A binder for this site on carboxymuconolactone decarboxylase had to cover exposed leucine, isoleucine and alanine side chains while accommodating the charged residues around them. Burying nonpolar surface generally pays, but burying a charge without a partner costs energy, and on this largely helical surface the two kinds of chemistry lay side by side.

Target sequence: MEQDRYELGLQKLAEVDGRGGEEVIAGLRHIAPDLGTYIIEFAFGDIYCREGLTLPERELITLSSLLTAGGCEPQLEVHIHGALNVGIPPRKVIETFIQCIPYTGFPKVLNAVGVAKKVFADRDINLENSQE

Starting binder, a 91-residue minibinder: SESEEDEEDEREERLVEIFIKDFSEEEKEEIRKLFKDDHLLRFYLKYLLKKAAKKGEAPNSEDNKKRLKKMVKVFKKQAKEEEEKKKKKKN

The two are predicted to dock like this:
């Protein structure tokens, strides 16, 4: 039985964004349910399910894109959790943000590091004692 | 409001019961628990109902029941994997 875009999108959203993604979709239920469908089907069912990049690679790109756009801290928070969910080590998340400095500048990167600090605290992650 | 949310929850619970009417009691209990705890399964059930209505088909068709059972298995597997990842990160 072939799965459709909605089914693929739900599976991928749960795999990547997990609880944070579920809450975003739930929050749209009454005000903009079609927006939730677009996120599920297009973002996760179509784009995240493409061949050519692994989920960790996709999450690193997503983090960089959200950081560079700026003003996306709630979505960045969800996707830092997503990066951790798909196996990206916490230190590599930080390295990804640092890599953006030459092309984005310090302020947006410092904002992103602040969001990561919150996520790491929520997960009891302490980089001082870890090389990950 | 709280009253409107309670009525919507009751409608969704009734829809779940209609949908799983022919499932085994073990399967029914499993789905009821997941439906209370998993917002994505609520959205998925509504998606199946909307899709069936658009096609003029019965919402609890054999195809839709099969699709729901498959998706329940997927979410259970993902939840178990997430629990295992949390244990490794704490260690």
């Amino acid at each position: 039985m072939e799965q459709d875009r909605y089914e693929l999108g739900l599976q991928k959203l749960a795999e990547v964004d997990g609880r944070g993604g579920e809450e975003v979709i739930a929050g749209l239920r009454h005000i903009a349910p079609d927006l939730g469908t677009y996120i599920i089907e297009f973002a996760f069912g179509d784009i995240y399910c493409r061949e050519g990049l692994t989920l960790p690679e996709r999450e690193l790109i997503t983090l960089s894109s959200l950081l560079t756009a700026g003003g996306c801290e709630p979505q960045l928070e969800v996707h830092i959790h997503g990066a951790l969910n798909v196996g990206i080590p916490p230190r590599k998340v930080i390295e990804t943000f640092i890599q953006c400095i030459p092309y984005t500048g310090f302020p947006k990167v410092l904002n992103a590091v602040g969001v990561a600090k919150k996520v790491f605290a929520d997960r009891d992650i302490n980089l001082e004692n870890s090389q990950e | 409001s709280e009253s409107e949310e309670d009525e919507e929850d009751e409608r969704e619970e009734r829809l779940v019961e209609i949908f799983i009417k022919d499932f085994s009691e073990e399967e029914k209990e499993e789905i009821r628990k997941l439906f209370k705890d998993d917002h994505l399964l609520r959205f998925y059930l509504k998606y199946l109902l909307k899709k069936a209505a658009k096609k003029g088909e019965a919402p609890n068709s054999e195809d839709n029941k099969k699709r729901l059972k498959k998706m329940v298995k997927v979410f259970k597997k993902q939840a178990k994997e997430e629990e295992e990842k949390k244990k490794k990160k704490k260690n």

All structures and binding outcomes here were computed, and none was measured. Each candidate carried mutations in the binder and was compared with the parent, the best design up to that point.

The first candidate was R67V. In the parent, R67 on binder helix 4 formed a salt bridge with target E7. The model suggested that R67V left affinity much lower than before. No reliable bound arrangement emerged, so new contacts could not be read. A short, neutral valine probably could not replace a long, positive side chain beside this acidic part of the target.

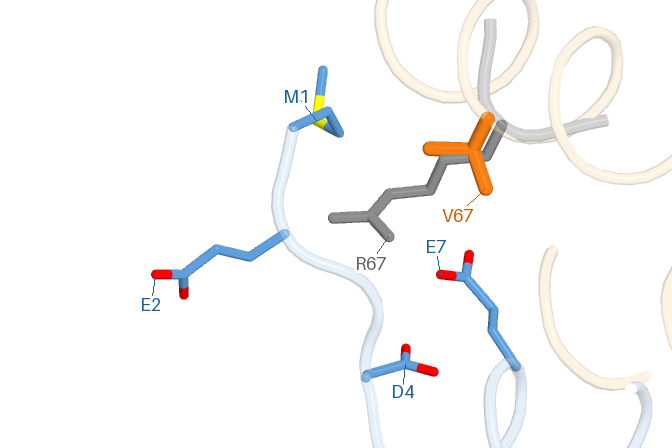
R67V laid onto the parent's pose near target M1, E2, D4 and E7, with the old side chain gray, the new one orange and target residues blue, as in all close-ups. Each close-up shows one of several predicted models, with close polar atoms joined by dashes; the discussion ignores those that don't recur across predictions.

K89E reversed a charge at the end of helix 4, where the lysine had hydrogen-bonded to the backbone of target L84. Under K89E, predicted affinity held about steady. The glutamate formed a salt bridge with target R123 instead, so one polar contact seemingly paid for the other. The parent stayed.

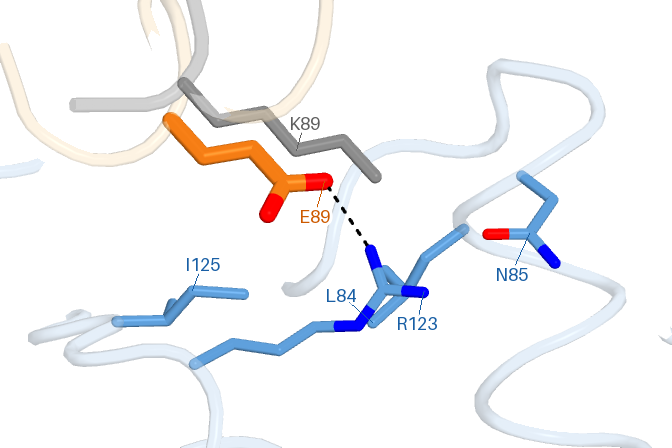
K89E with target L84, N85, R123 and I125.

F43M/Y44E/V74L altered two helices. On helix 3, F43 had rested against target I25 and A26, while Y44 had lain against target Y6, E7 and L10 and hydrogen-bonded to E7. On helix 4, V74 had touched target Q11. The combination was predicted to disfavor binding strongly, and it gave no dependable pose. Removing two aromatic rings and placing an acid beside target E7 were plausible causes, but their effects could not be separated.

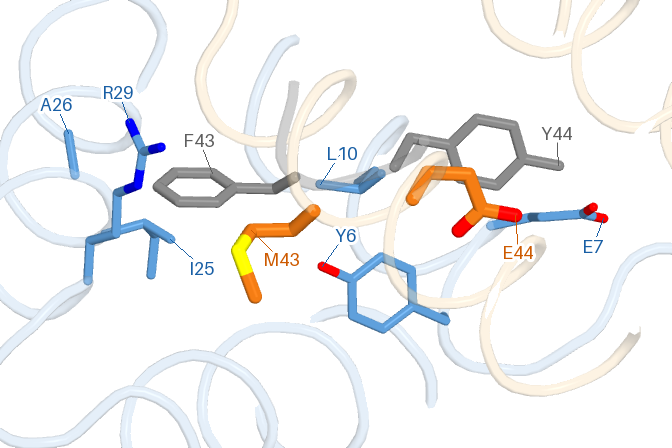
Y44E and F43M laid onto the parent's pose, with target Y6, E7, L10, I25, A26 and R29.

Next came E12D/Y47V/F75Y. E12 on helix 1 had paired with target R29, Y47 on helix 3 had packed against target D4 and Y6 with a hydrogen bond to D4, and F75 on helix 4 had touched target L10. The model suggested that these mutations left affinity far lower, and it could not place the binder with confidence. A shortened acid, a missing ring and a hydroxyl added near a leucine could each have contributed.

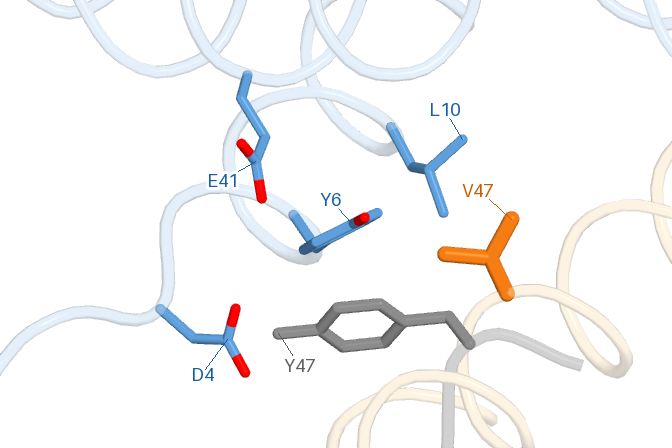
Y47V with target D4, Y6, L10 and E41.

Y44W changed only the tyrosine that lay against target Y6, E7 and L10. Under Y44W, computed affinity fell sharply, and the pose was again uncertain. Tryptophan is aromatic too, but it is bulkier and lacks the hydroxyl suited to bonding with target E7. The position appeared to need tyrosine's particular shape and polarity.

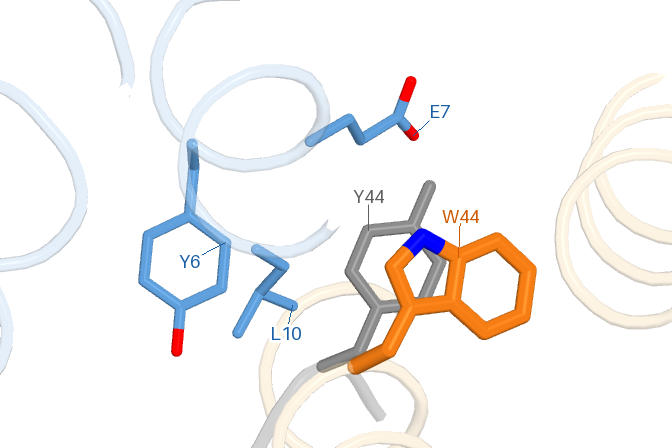
Y44W with target Y6, E7 and L10.

M71S replaced a helix 4 methionine that had packed against target E7 and Q11. This mutation was predicted to disfavor binding heavily, with no trustworthy pose. Glutamate and glutamine have nonpolar stems beneath their polar tips, and serine was probably too short to cover them. The starting design was still the parent.

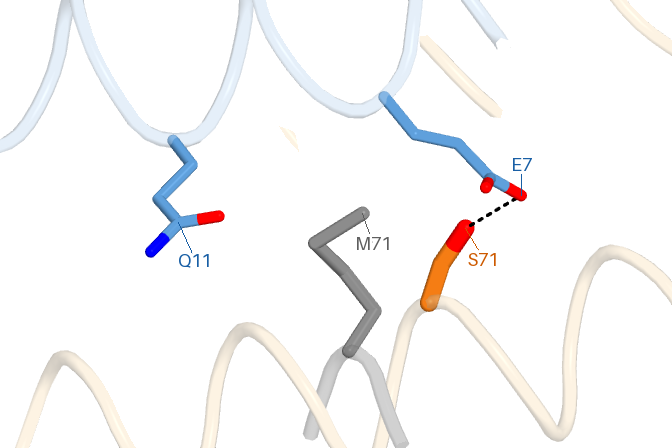
M71S with target E7 and Q11.

E82N removed a helix 4 charge that had only grazed target N85. The model suggested that E82N left affinity higher than before. The asparagine had no consistent partner, but binder Q78 now touched target A14 and binder K89 touched target R123. Taking an acid away from the vicinity of target E15 and E22 may have eased repulsion. This candidate became the parent.

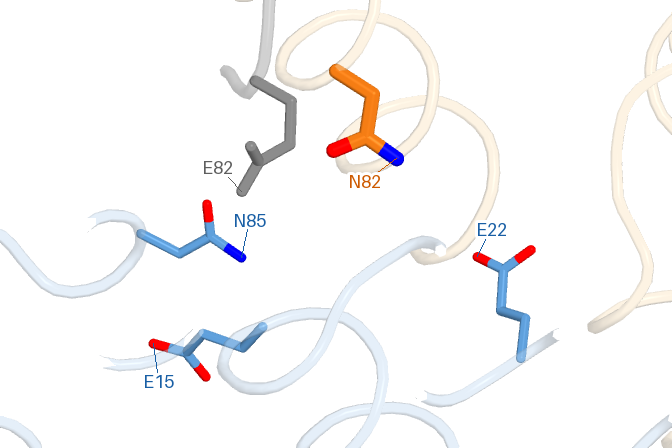
E82N with target E15, E22 and N85.

K85I lay one turn farther along, where the lysine had also just brushed target N85. Under K85I, predicted affinity went up. The isoleucine made only marginal contact with target R123. Elsewhere, the backbone of binder F43 gained a hydrogen bond to target Y6, and binder N82 reached target R19, while binder K89 left target R123. Removing a positive charge near that arginine may have helped, although the contacts offered no clear explanation. The mutation was kept.

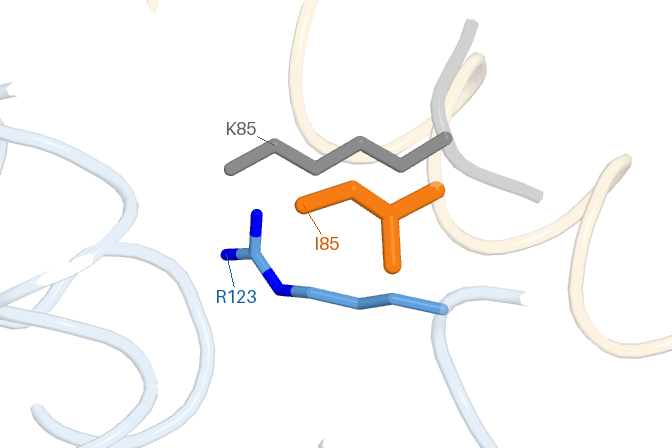
K85I beside target R123, with the old binder laid onto the new pose.

In K46R/Q78Y/N82K, the old K46 on helix 3 had sat near the like charge of target R29. Q78 had touched target A14, and N82 had by now packed against target R19 and hydrogen-bonded to target E22. Together the mutations were predicted to favor binding. R46 packed against target R29 despite the shared charge, Y78 covered target A14 and E15, and K82 kept the R19 contact and formed a salt bridge with target E22. Broader packing and the new charge pair were likely reasons, though no single mutation could be credited. All three were carried forward.

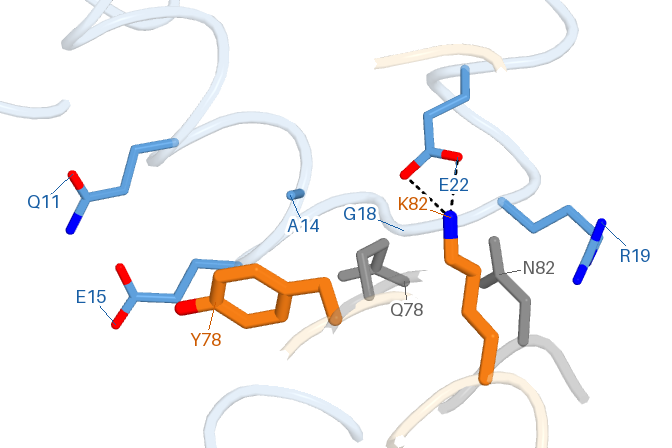
Q78Y and N82K with target Q11, A14, E15, G18, R19 and E22.

E4Y/L40M/K89Q spanned the binder. E4 on helix 1 had no regular target contact, L40 on helix 3 touched target A14 and E22, and K89 now lay against target D122. The model suggested that the set left affinity higher than before. The pose shifted. Y4 still had no steady partner, but M40 added target L10 and L13 to the leucine's contacts. Q89 hydrogen-bonded to the backbone of target L84 and I88 and packed against target L84 and I125, while binder K82 gained a bond to the backbone of target A14. Flexible methionine and neutral glutamine may jointly have allowed a closer fit. This became the parent.

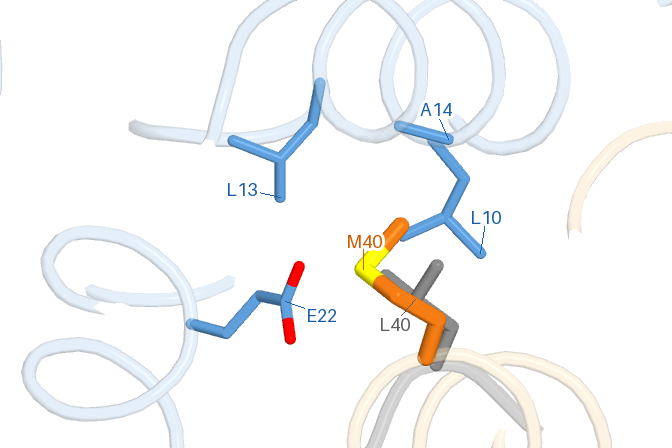
L40M with target L10, L13, A14 and E22.

E5Y put a ring on helix 1, where the glutamate had made glancing contact with target H30. Under E5Y, computed affinity was essentially unchanged. The tyrosine touched that histidine just as lightly, so it probably buried little additional surface. The parent was retained.

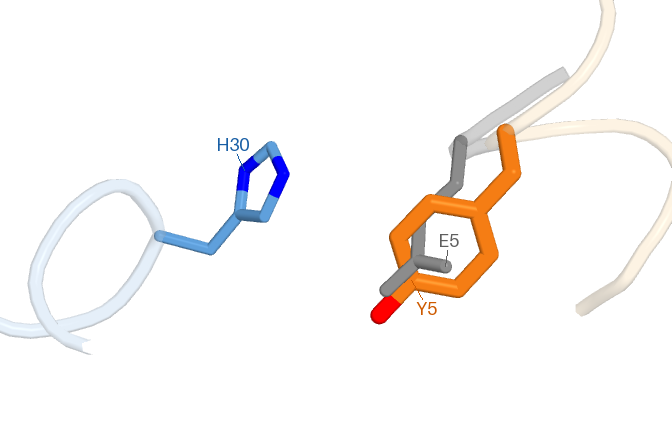
E5Y with target H30.

F35H/R67K paired a helix 2 position that had no lasting target contact with the arginine that packed against target M1 and bridged to target E7. The pair was predicted to favor binding. H35 likewise stayed clear of the target, and K67 scarcely reached target E7, so the contacts did not explain the gain. Set beside R67V, the result suggested that a long, positive side chain mattered more here than the salt bridge itself. Both mutations were kept.

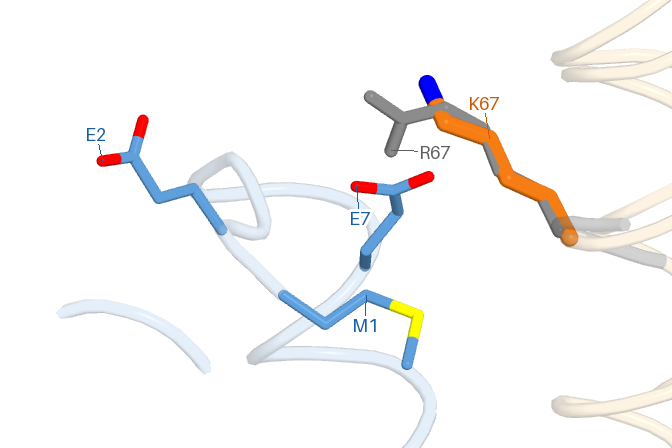
R67K with target M1, E2 and E7.

In E8D/M40F/F43I, the old E8 on helix 1 had packed against target R29 and formed a salt bridge with it. M40 had touched target L10, L13, A14 and E22, and F43 had covered target L10, E22, I25 and A26. The model suggested that these mutations left affinity lower than before. D8 barely reached target R29 and H30, I43 lost target A26, and F40 added target G18. The two shorter side chains may have given up useful contacts, or the new ring may have fitted poorly. The parent stayed.

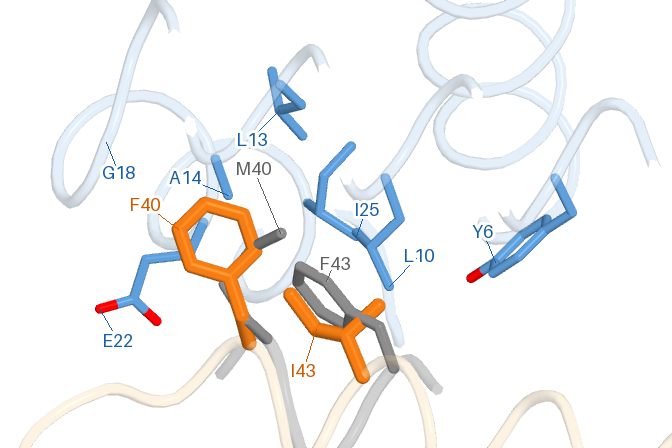
M40F and F43I with target Y6, L10, L13, A14, G18, E22 and I25.

D38S/Q89K changed a loop aspartate with no stable target contact, along with the glutamine that bonded to the backbone of target L84 and I88 and packed against target L84, P90 and I125. Under this pair, predicted affinity dropped steeply. S38 gained a hydrogen bond to target E22, but K89 touched only target D122, and binder M40 lost target L13. Losing the glutamine's anchorage was a plausible cause, although it was not tested alone. Neither mutation was kept.

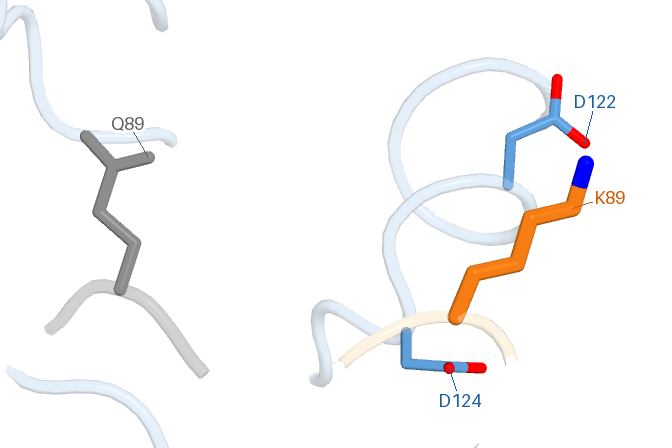
Q89K with target D122 and D124, with the old binder laid onto the new pose.

In H39R/K82N, the histidine on helix 3 had packed against target E22, E23 and A26. The lysine had bonded to the backbone of target A14 and D17 and touched target N85. The pair was predicted to disfavor binding strongly and was discarded. R39 kept only target E22, and N82 had no steady contact. Asparagine had earlier improved on glutamate at 82, but it probably lacked the reach of lysine. Either loss could have driven the decline.

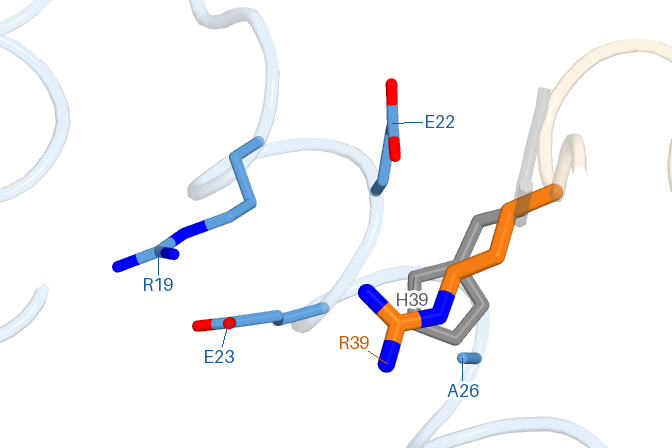
H39R with target R19, E22, E23 and A26.

M40F, on its own, replaced the methionine lying against target L10, L13, A14 and E22. The model suggested that M40F left affinity lower than before. The ring kept those contacts and added target G18, but binder H39 lost target A26, binder Y47 traded target E7 for D4, and binder D38 came near the like charge of target E22. The rigid ring probably displaced its neighbors, so touching more residues did not mean a better fit.

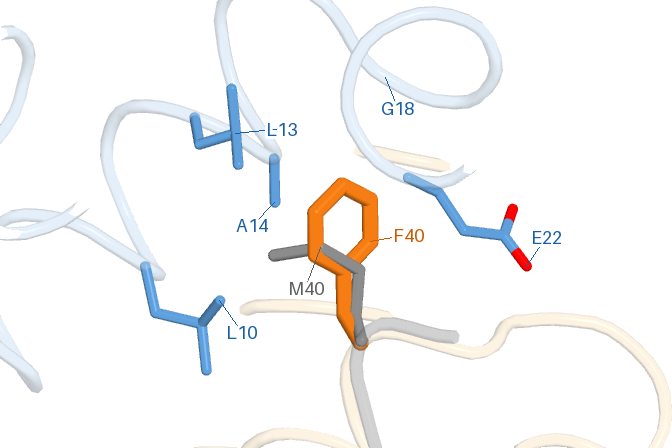
M40F with target L10, L13, A14, G18 and E22.

The best design overall was therefore the candidate that introduced F35H/R67K. It differed from the start by E4Y/F35H/L40M/K46R/R67K/Q78Y/E82K/K85I/K89Q, had a confidently modelled interface and was predicted to bind far better.

Final binder: SESYEDEEDEREERLVEIFIKDFSEEEKEEIRKLHKDDHMLRFYLRYLLKKAAKKGEAPNSEDNKKKLKKMVKVFKKYAKEKEEIKKKQKN

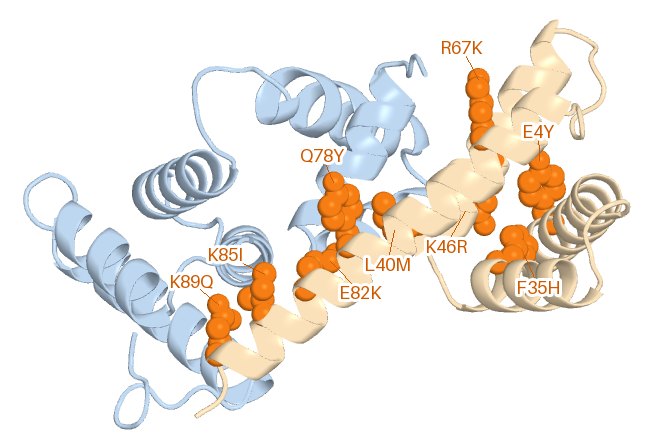
The final complex, with the target pale blue, the binder pale orange and side chains that differ from the start shown as orange spheres.

The predictions favored a binder whose helices 3 and 4 covered target L10, L13, A14, I25 and A26 with well-fitted side chains. The clearest preferences, from single mutations, were for flexible methionine over phenylalanine at binder position 40, tyrosine at 44 against target E7 and L10, and methionine at 71 across target E7 and Q11. Evidence from combined mutations also supported H39 and the aromatic F43, Y47, F75 and Y78.

Around that core, the favored binder had glutamates at 8 and 12 facing target R29, a long, positive side chain at 67 near target E7, and isoleucine at 85. Lysine at 82 and glutamine at 89 reached the target's backbone, though both were supported only in combination. The predictions argued against an acid at 82, extra ring bulk at 40 or 44, and short side chains at 67 or 71.